A lysine stands among the leucines near the start of this target, a luciferase family protein from Pedobacter, possibly just one domain of it. The site runs from that helix to an acidic helix and a neighboring stretch of strand. The binder is a 64-residue minibinder that meets the site with two helices.

Target sequence: MLALVYDSLLKLHLIVFQPEKLNWFDELEEEISKWEGTTIQLHKFGGTQFNFQHKELGHLHSNGVLDILFNRKLKAELIADGRASEHHVFIKSGWVSFQIKAHADVKKALELMQLAYQRTHK

Starting design: DIAYFIARMTYRLAKLLAQLAQIVEYLSEDEDIRKRAREMIKRLEEIANENLKLMIEYREERRQ

Predicted starting complex, target first:
Amino acid sequence: MLALVYDSLLKLHLIVFQPEKLNWFDELEEEISKWEGTTIQLHKFGGTQFNFQHKELGHLHSNGVLDILFNRKLKAELIADGRASEHHVFIKSGWVSFQIKAHADVKKALELMQLAYQRTHK
Amino acid sequence: DIAYFIARMTYRLAKLLAQLAQIVEYLSEDEDIRKRAREMIKRLEEIANENLKLMIEYREERRQ
């Protein structure tokens, strides 16, 4: 509940004071939605959850953290390559985190999501 | 490109309203209110997904 309230307040802050960050998120969300079988839903701790055929691919919080699910082997490779970081809560899982801090990070985030998408529909 | 802009703003608004309704669900002790909030969230998620599709369709129409 605290995480949801915090994300909601941050989203309101972005609307008023930093709308350019919302443009970055919209761009990412719109591009992912072009992929067959994808939908969005509200993430239970705030933000946008991306699904493929009712299975979660990942979710984006209003602070710009994109959490993405991989198998442990690919997670280790992505972390070793510096493309993503370990999820500080779910360390023994396939979850990784990527911070969107600039418009250029949208392309990198999209590449990570494409990789997750390609793996889930096999 | 007014149609695309309206669809994008509707998408943002639907997500915001769904998130606020989730807060109502968490805070309410009345099960009827909680149920109505869950139903509202579902409808707002449907609206968000529909407007996301409209954004794509309007952008594709511009390219032609």
């Amino acid at each position: 509940m605290l995480a949801l309230v915090y994300d909601s307040l941050l989203k309101l802050h972005l609307i008023v004071f930093q709308p350019e960050k919302l443009n970055w998120f919209d761009e990412l969300e719109e591009e992912i939605s072009k992929w067959e079988g994808t939908t969005i839903q509200l993430h239970k701790f705030g933000g946008t959850q991306f699904n493929f055929q009712h299975k979660e691919l990942g979710h984006l919080h209003s602070n710009g953290v994109l959490d993405i699910l991989f198998n442990r082997k690919l997670k280790a490779e992505l972390i070793a390559d510096g493309r993503a970081s370990e999820h500080h809560v779910f360390i023994k899982s396939g979850w990784v985190s990527f911070q969107i801090k600039a418009h250029a990070d949208v392309k990198k985030a999209l590449e990570l999501m494409q990789l997750a998408y390609q793996r889930t529909h096999k | 490109d007014i149609a695309y802009f309206i669809a994008r703003m509707t998408y943002r608004l639907a997500k915001l309203l769904a998130q606020l309704a989730q807060i109502v669900e968490y805070l309410s002790e009345d099960e009827d209110i909680r149920k109505r909030a869950r139903e509202m969230i579902k409808r707002l998620e449907e609206i968000a997904n529909e407007n996301l599709k409209l954004m794509i369709e309007y952008r594709e129409e511009r390219r032609q």

Every structure here is computed, and each gain or loss in binding is a prediction that no experiment has checked. Each variant is built on the running best and compared with it, and edits always refer to binder residues.

The first variant combines Gln22Trp and Asn49His. Gln22 rests on the target's Leu4 and Leu42, while Asn49 touches its Ile40 and hydrogen bonds to that residue's backbone. Predicted binding is essentially unchanged, so the starting design stays. The tryptophan reaches on to the target's His43 and Lys44, but the histidine finds no stable partner. The effects may cancel, or both may be small.

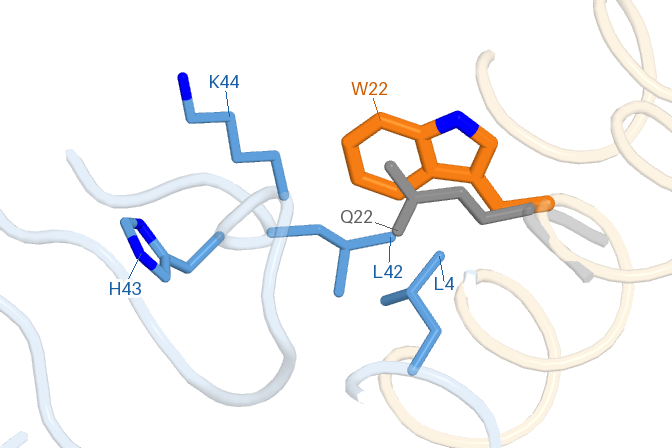
Gln22Trp beside the target's Leu4, Leu42, His43 and Lys44, with the old side chain gray, the new one orange and target residues blue. These views use one predicted model apiece and draw its polar contacts as dashes; a bond that most other predictions lack is treated as absent in the text.

Ile56Val and Arg59Lys both sit on the binder's second helix, where Ile56 lies against the target's Ser33 and Lys34 and Arg59 forms a salt bridge with its Glu30. The pair brings a predicted gain and becomes the running best. The valine now touches the target's Glu30 and Lys34, and the lysine keeps the salt bridge. Binder Leu52 and Met55 also pick up contacts along the acidic helix, so smaller side chains may let the helices settle together.

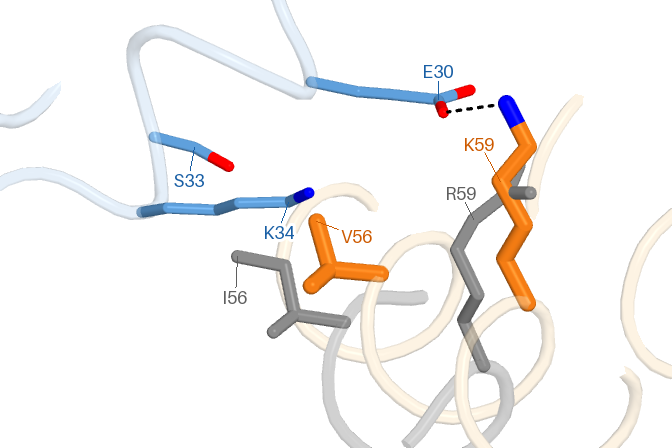
Ile56Val and Arg59Lys with the target's Glu30, Ser33 and Lys34.

Next come Tyr11Asp and Gln19Ser, on the first helix. Tyr11 hydrogen bonds to the target's Glu29 and leans on its Ile40. Gln19 nestles among the target's Leu4, Lys11 and Leu42, hydrogen bonding to Asp7, Ser8, Lys11 and the backbone of Gly47. The result is a large predicted loss. The aspartate puts negative charge near the target's Asp26 and Glu29, and the short serine bonds only to Ser8. Either repulsion or the broken network could be responsible.

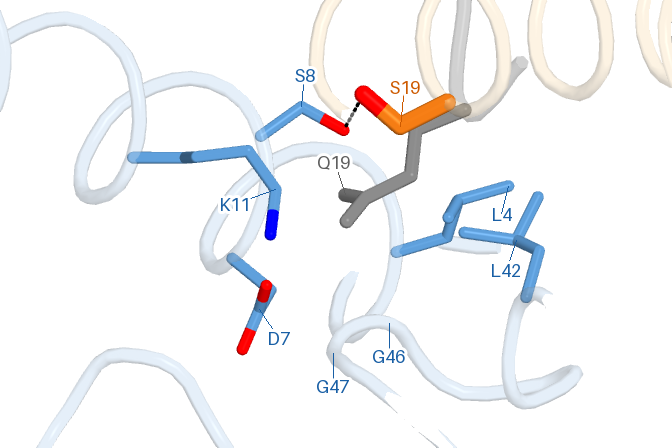
Gln19Ser amid the target's Leu4, Asp7, Ser8, Lys11, Leu42 and Gly47.

Leu16Tyr replaces a leucine that touches the target's Lys11, and Met55Asn replaces a methionine lying across its Asp26 and Glu30. A predicted loss follows. The tyrosine adds contact with the target's Ile15, while the asparagine retains only Glu30. The ring may fit poorly, or the methionine's reach may be missed.

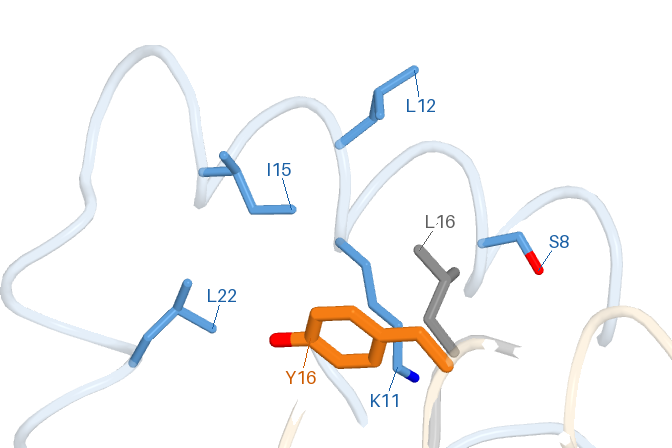
Leu16Tyr near the target's Ser8, Lys11, Leu12 and Ile15.

Another variant joins Tyr4Phe, Arg12Leu, Gln19Asn and Glu45Gln. Tyr4 hydrogen bonds to the target's Glu30. Arg12 touches its Leu22, hydrogen bonds to Asn23 and pairs with Asp26. Gln19 holds its network, and Glu45 meets the target's Gln41 and the Leu42 backbone. Together the edits give a predicted loss. The phenylalanine hardly reaches Glu30, the leucine keeps only Leu22, and the asparagine bonds only to Asp7 and Ser8. Gln45 preserves the backbone bond, so the polar contacts lost at the other positions are the likelier cause.

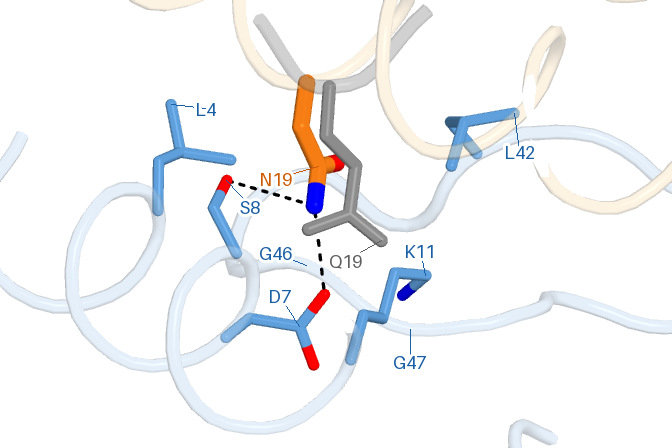
Gln19Asn with the target's Asp7, Ser8, Lys11 and Gly47.

Tyr4Asn, Ile23Phe, Glu45His and Asn49Lys are tried together. Ile23 sits on the target's Leu4 and Val5, and the other old residues hold its Glu30, Gln41, Leu42 and Ile40. The predicted loss is large. Asn4 has no lasting contact and Lys49 drops the backbone bond, although His45 keeps its own and Phe23 extends to the target's Met1. Binder Gln19 also loses its bond to the target's Gly47, perhaps because the bulkier ring one turn away shifts the helix.

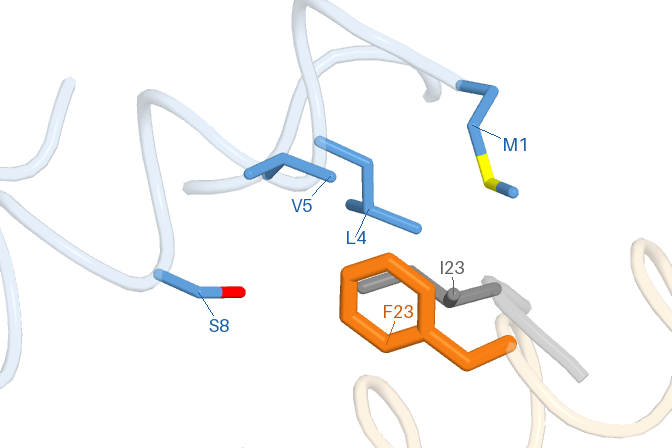
Ile23Phe against the target's Met1, Leu4, Val5 and Ser8.

Tyr11Thr and Asn49Ala change two residues that touch the target's Ile40, with the tyrosine also bonded to Glu29. This variant suffers a large predicted loss. Neither small replacement stays in contact with the target. Since the first variant gave up Asn49's contacts at no net cost, the missing tyrosine is the stronger suspect.

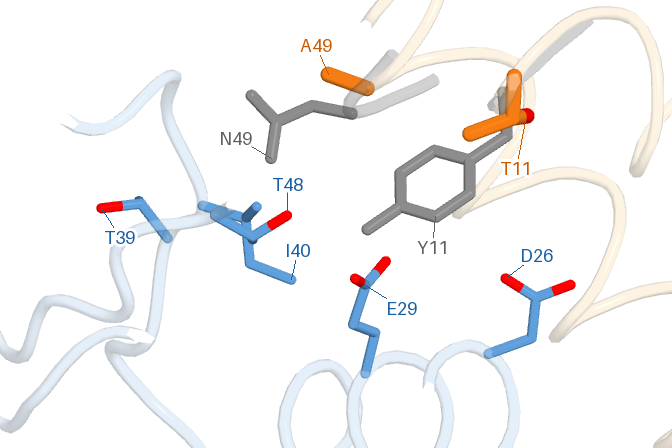
Tyr11Thr and Asn49Ala facing the target's Asp26, Glu29, Thr39 and Ile40.

Gln19Ser returns with Ile23Leu, altering the hydrogen-bonding glutamine and the isoleucine that covers the target's Leu4 and Val5. Again the predicted loss is large. The leucine keeps both partners, whereas the serine bonds only to the target's Lys11. That points to position 19, where serine is probably too short to span helix and strand.

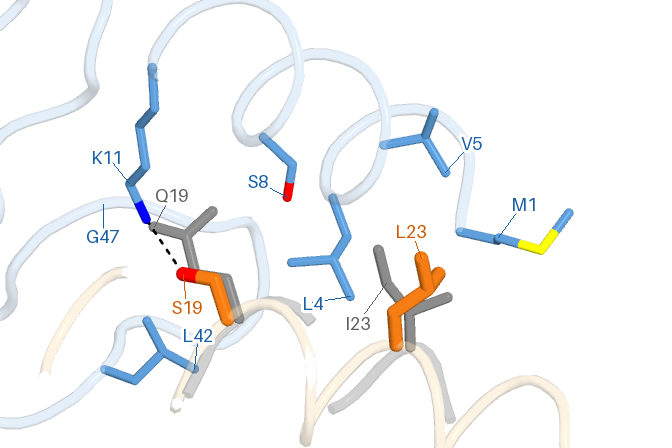
Gln19Ser and Ile23Leu near the target's Leu4, Val5, Ser8, Lys11 and Leu42.

Leu16Phe, Glu45Asp, Ala48Ile and Val56Ile form the next set. Leu16 touches the target's Lys11, Glu45 bonds to its Leu42 backbone, Ala48 grazes its Ile40, and Val56 meets its Glu30 and Lys34. They produce a large predicted loss. The phenylalanine spreads over the target's Ser8, Lys11 and Leu12, Ile48 still only grazes Ile40, and Ile56 trades Glu30 for Ser33. The shorter Asp45 loses the backbone bond, a plausible contributor that cannot be separated from the rest.

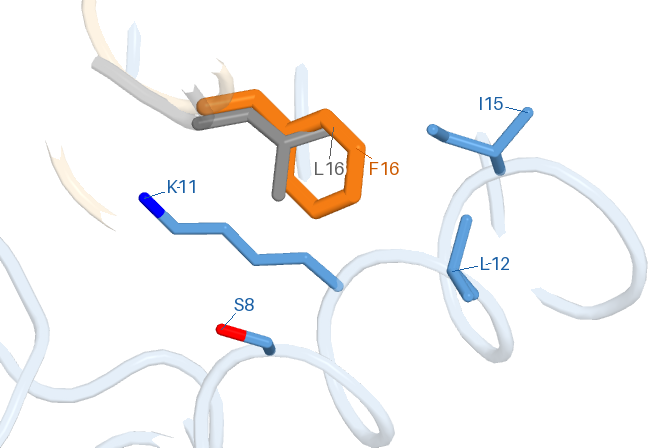
Leu16Phe over the target's Ser8, Lys11, Leu12 and Ile15.

Gln19Thr and Asn49Leu replace amides that bond to the target's backbone, at Gly47 and Ile40 respectively. The outcome is a predicted loss. The leucine still touches Ile40, and the threonine rests on the target's Leu4 and Ser8 and bonds to Lys11. Both backbone bonds are gone, and position 19 again seems to lack reach.

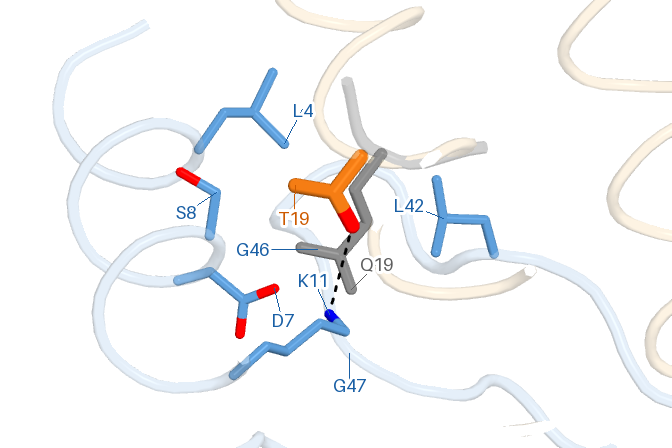
Gln19Thr among the target's Leu4, Asp7, Ser8, Lys11 and Gly47.

Arg12Met edits the arginine that engages the target's Leu22, Asn23 and Asp26, and Ala18Leu enlarges a residue at the fringe of its Leu42. The pair registers a predicted loss. Leu18 now sits against Leu42 and Met12 against the target's Ile15, but these nonpolar contacts apparently do not repay the salt bridge and hydrogen bond.

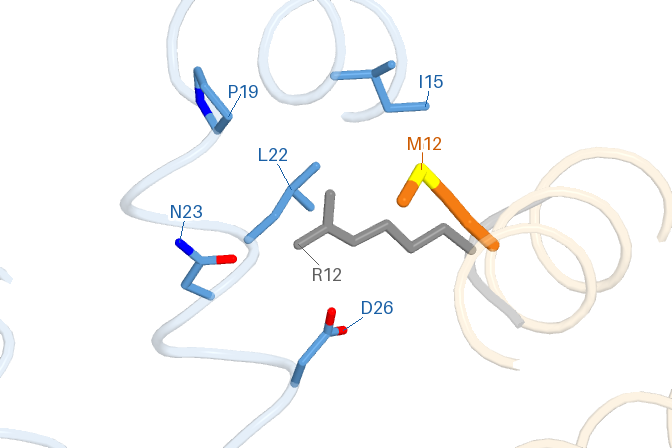
Arg12Met with the target's Ile15, Leu22, Asn23 and Asp26.

Tyr11Phe, Gln22Glu, Leu27His and Lys59Glu arrive as a group. The old residues contact the target's Glu29 and Ile40, Leu4 and Leu42, Met1, and Glu30, in that order. A predicted loss results. Glu22 and His27 keep those partners, and Phe11 stays in place without the hydroxyl that bonded to Glu29. Glu59 turns a salt bridge into a meeting of negative charges, which probably adds to the cost.

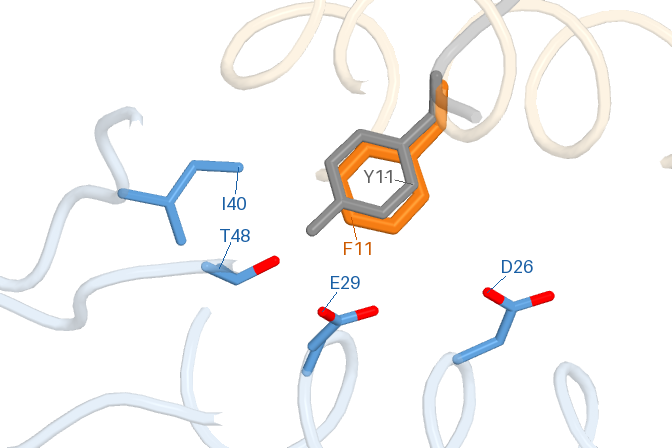
Tyr11Phe beside the target's Asp26, Glu29, Ile40 and Thr48.

Another group comprises Arg8Gln, Thr10Lys, Tyr26Lys and Glu45Gln. Arg8 pairs with the target's Asp26, Thr10 has no regular partner, Tyr26 touches the target's Met1, and Glu45 meets its Gln41 and Leu42 backbone. This is a predicted gain, and all four edits pass into the running best. Gln8 hydrogen bonds to the target's Asn23 and Asp26, Lys26 lies along Met1 and Leu4, and Gln45 rests on Leu42 while keeping the backbone bond. Lys10 makes no steady contact, and binder Tyr11 and Asn49 let go of the target's Ile40. A better fit elsewhere may outweigh that, though no single edit can take the credit.

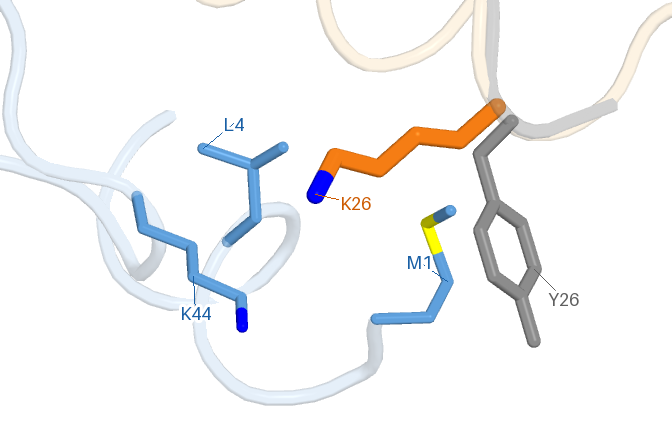
Tyr26Lys near the target's Met1, Leu4 and Lys44.

Gln22Phe and Leu52Gln alter a glutamine on the target's Leu4 and Leu42 and a leucine on its Glu30 and Ser33. They bring a predicted loss. The ring adds the target's Lys44, and Gln52 gives up Glu30 but bonds to the Glu29 backbone. The contacts offer no clear explanation, though the earlier tolerance of tryptophan at 22 casts some suspicion on position 52.

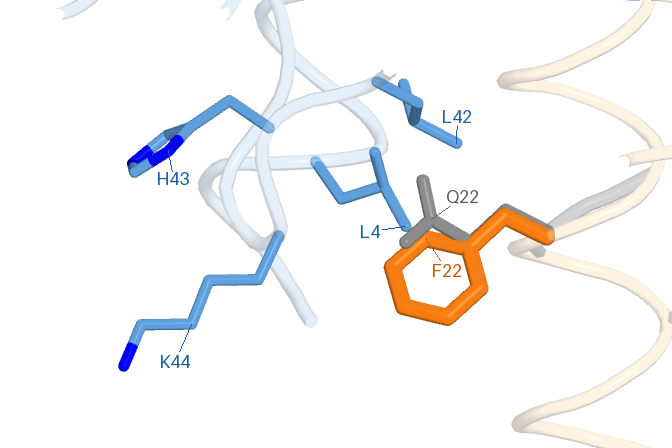
Gln22Phe with the target's Leu4, Leu42, His43 and Lys44.

Arg12Met is now paired with Gln19Tyr. Here Arg12 touches the target's Ile15 and Leu22 and bonds to Asn23 and Asp26, while Gln19's network has grown to include Gly46. The predicted loss is large, and the binder cannot be placed reliably on the target. There are no new contacts to interpret, but methionine cannot form the salt bridge, and tyrosine may be too bulky for the glutamine's niche.

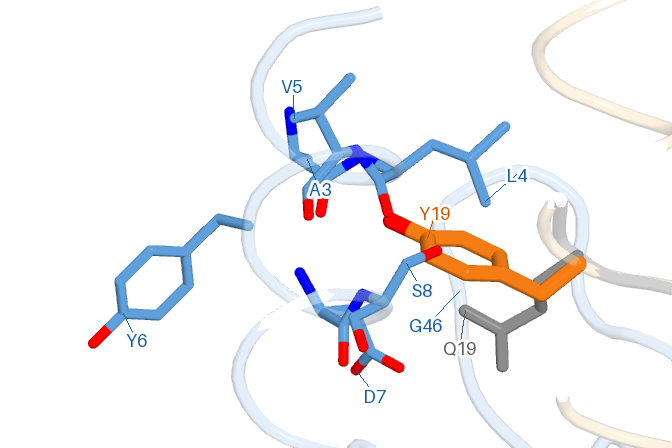
Gln19Tyr, laid onto the earlier design's pose, with the target's Leu4, Asp7, Ser8 and Gly46.

Tyr11Trp and Arg12Lys change the tyrosine bonded to the target's Glu29 and the arginine stretching from its Ile15 to Asp26. These edits lead to a large predicted loss. Trp11 lies on Asp26 and Glu29 without a hydrogen bond. Lys12 keeps the bonds to Asn23 and Asp26 but leaves Ile15 and Leu22, and binder Gln8 loses its hydrogen bonds. Shape appears to matter here as well as charge.

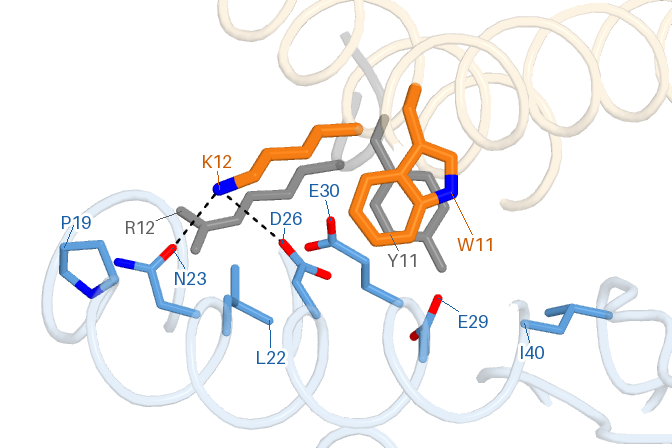
Arg12Lys and Tyr11Trp facing the target's Leu22, Asn23, Asp26 and Glu29.

The best design overall carries Arg8Gln, Thr10Lys, Tyr26Lys, Glu45Gln, Ile56Val and Arg59Lys. It shows a large predicted gain over the start, and its interface is modelled with confidence.

Final design: DIAYFIAQMKYRLAKLLAQLAQIVEKLSEDEDIRKRAREMIKRLQEIANENLKLMVEYKEERRQ

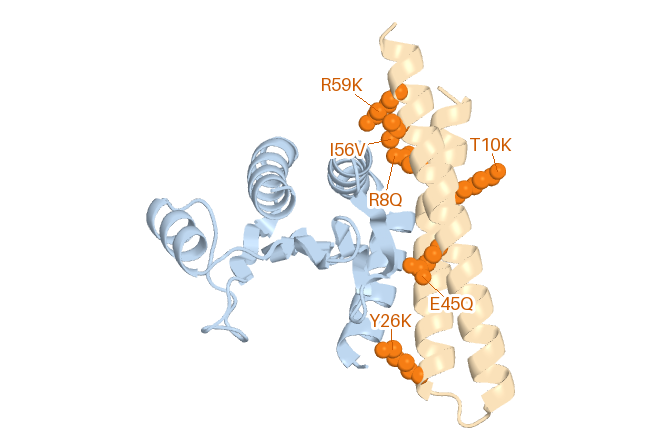
The whole final complex, with the target pale blue, the binder pale orange and side chains that differ from the start as orange spheres.

The predictions favor a binder anchored by three residues on its first helix. Gln19 links the target's Asp7, Ser8 and Lys11 to the Gly47 backbone. Arg12 combines nonpolar contact with bonds to the target's Asn23 and Asp26, and Tyr11 offers a ring and a hydroxyl to its Glu29. Every variant that changes one of these shows a predicted loss, though always alongside other edits.

Around them, the predictions favor hydrogen bond donors and positive charge toward the acidic helix, as binder Tyr4, Gln8, Lys15 and Lys59 provide. They also favor aliphatic side chains at binder positions 16, 23, 52 and 56, and a side chain at 45 long enough to reach the target's Leu42 backbone. They weigh against acids facing the target's Asp26, Glu29 or Glu30, against shortening or enlarging Gln19, and against trading the anchors' polar bonds for extra nonpolar contact.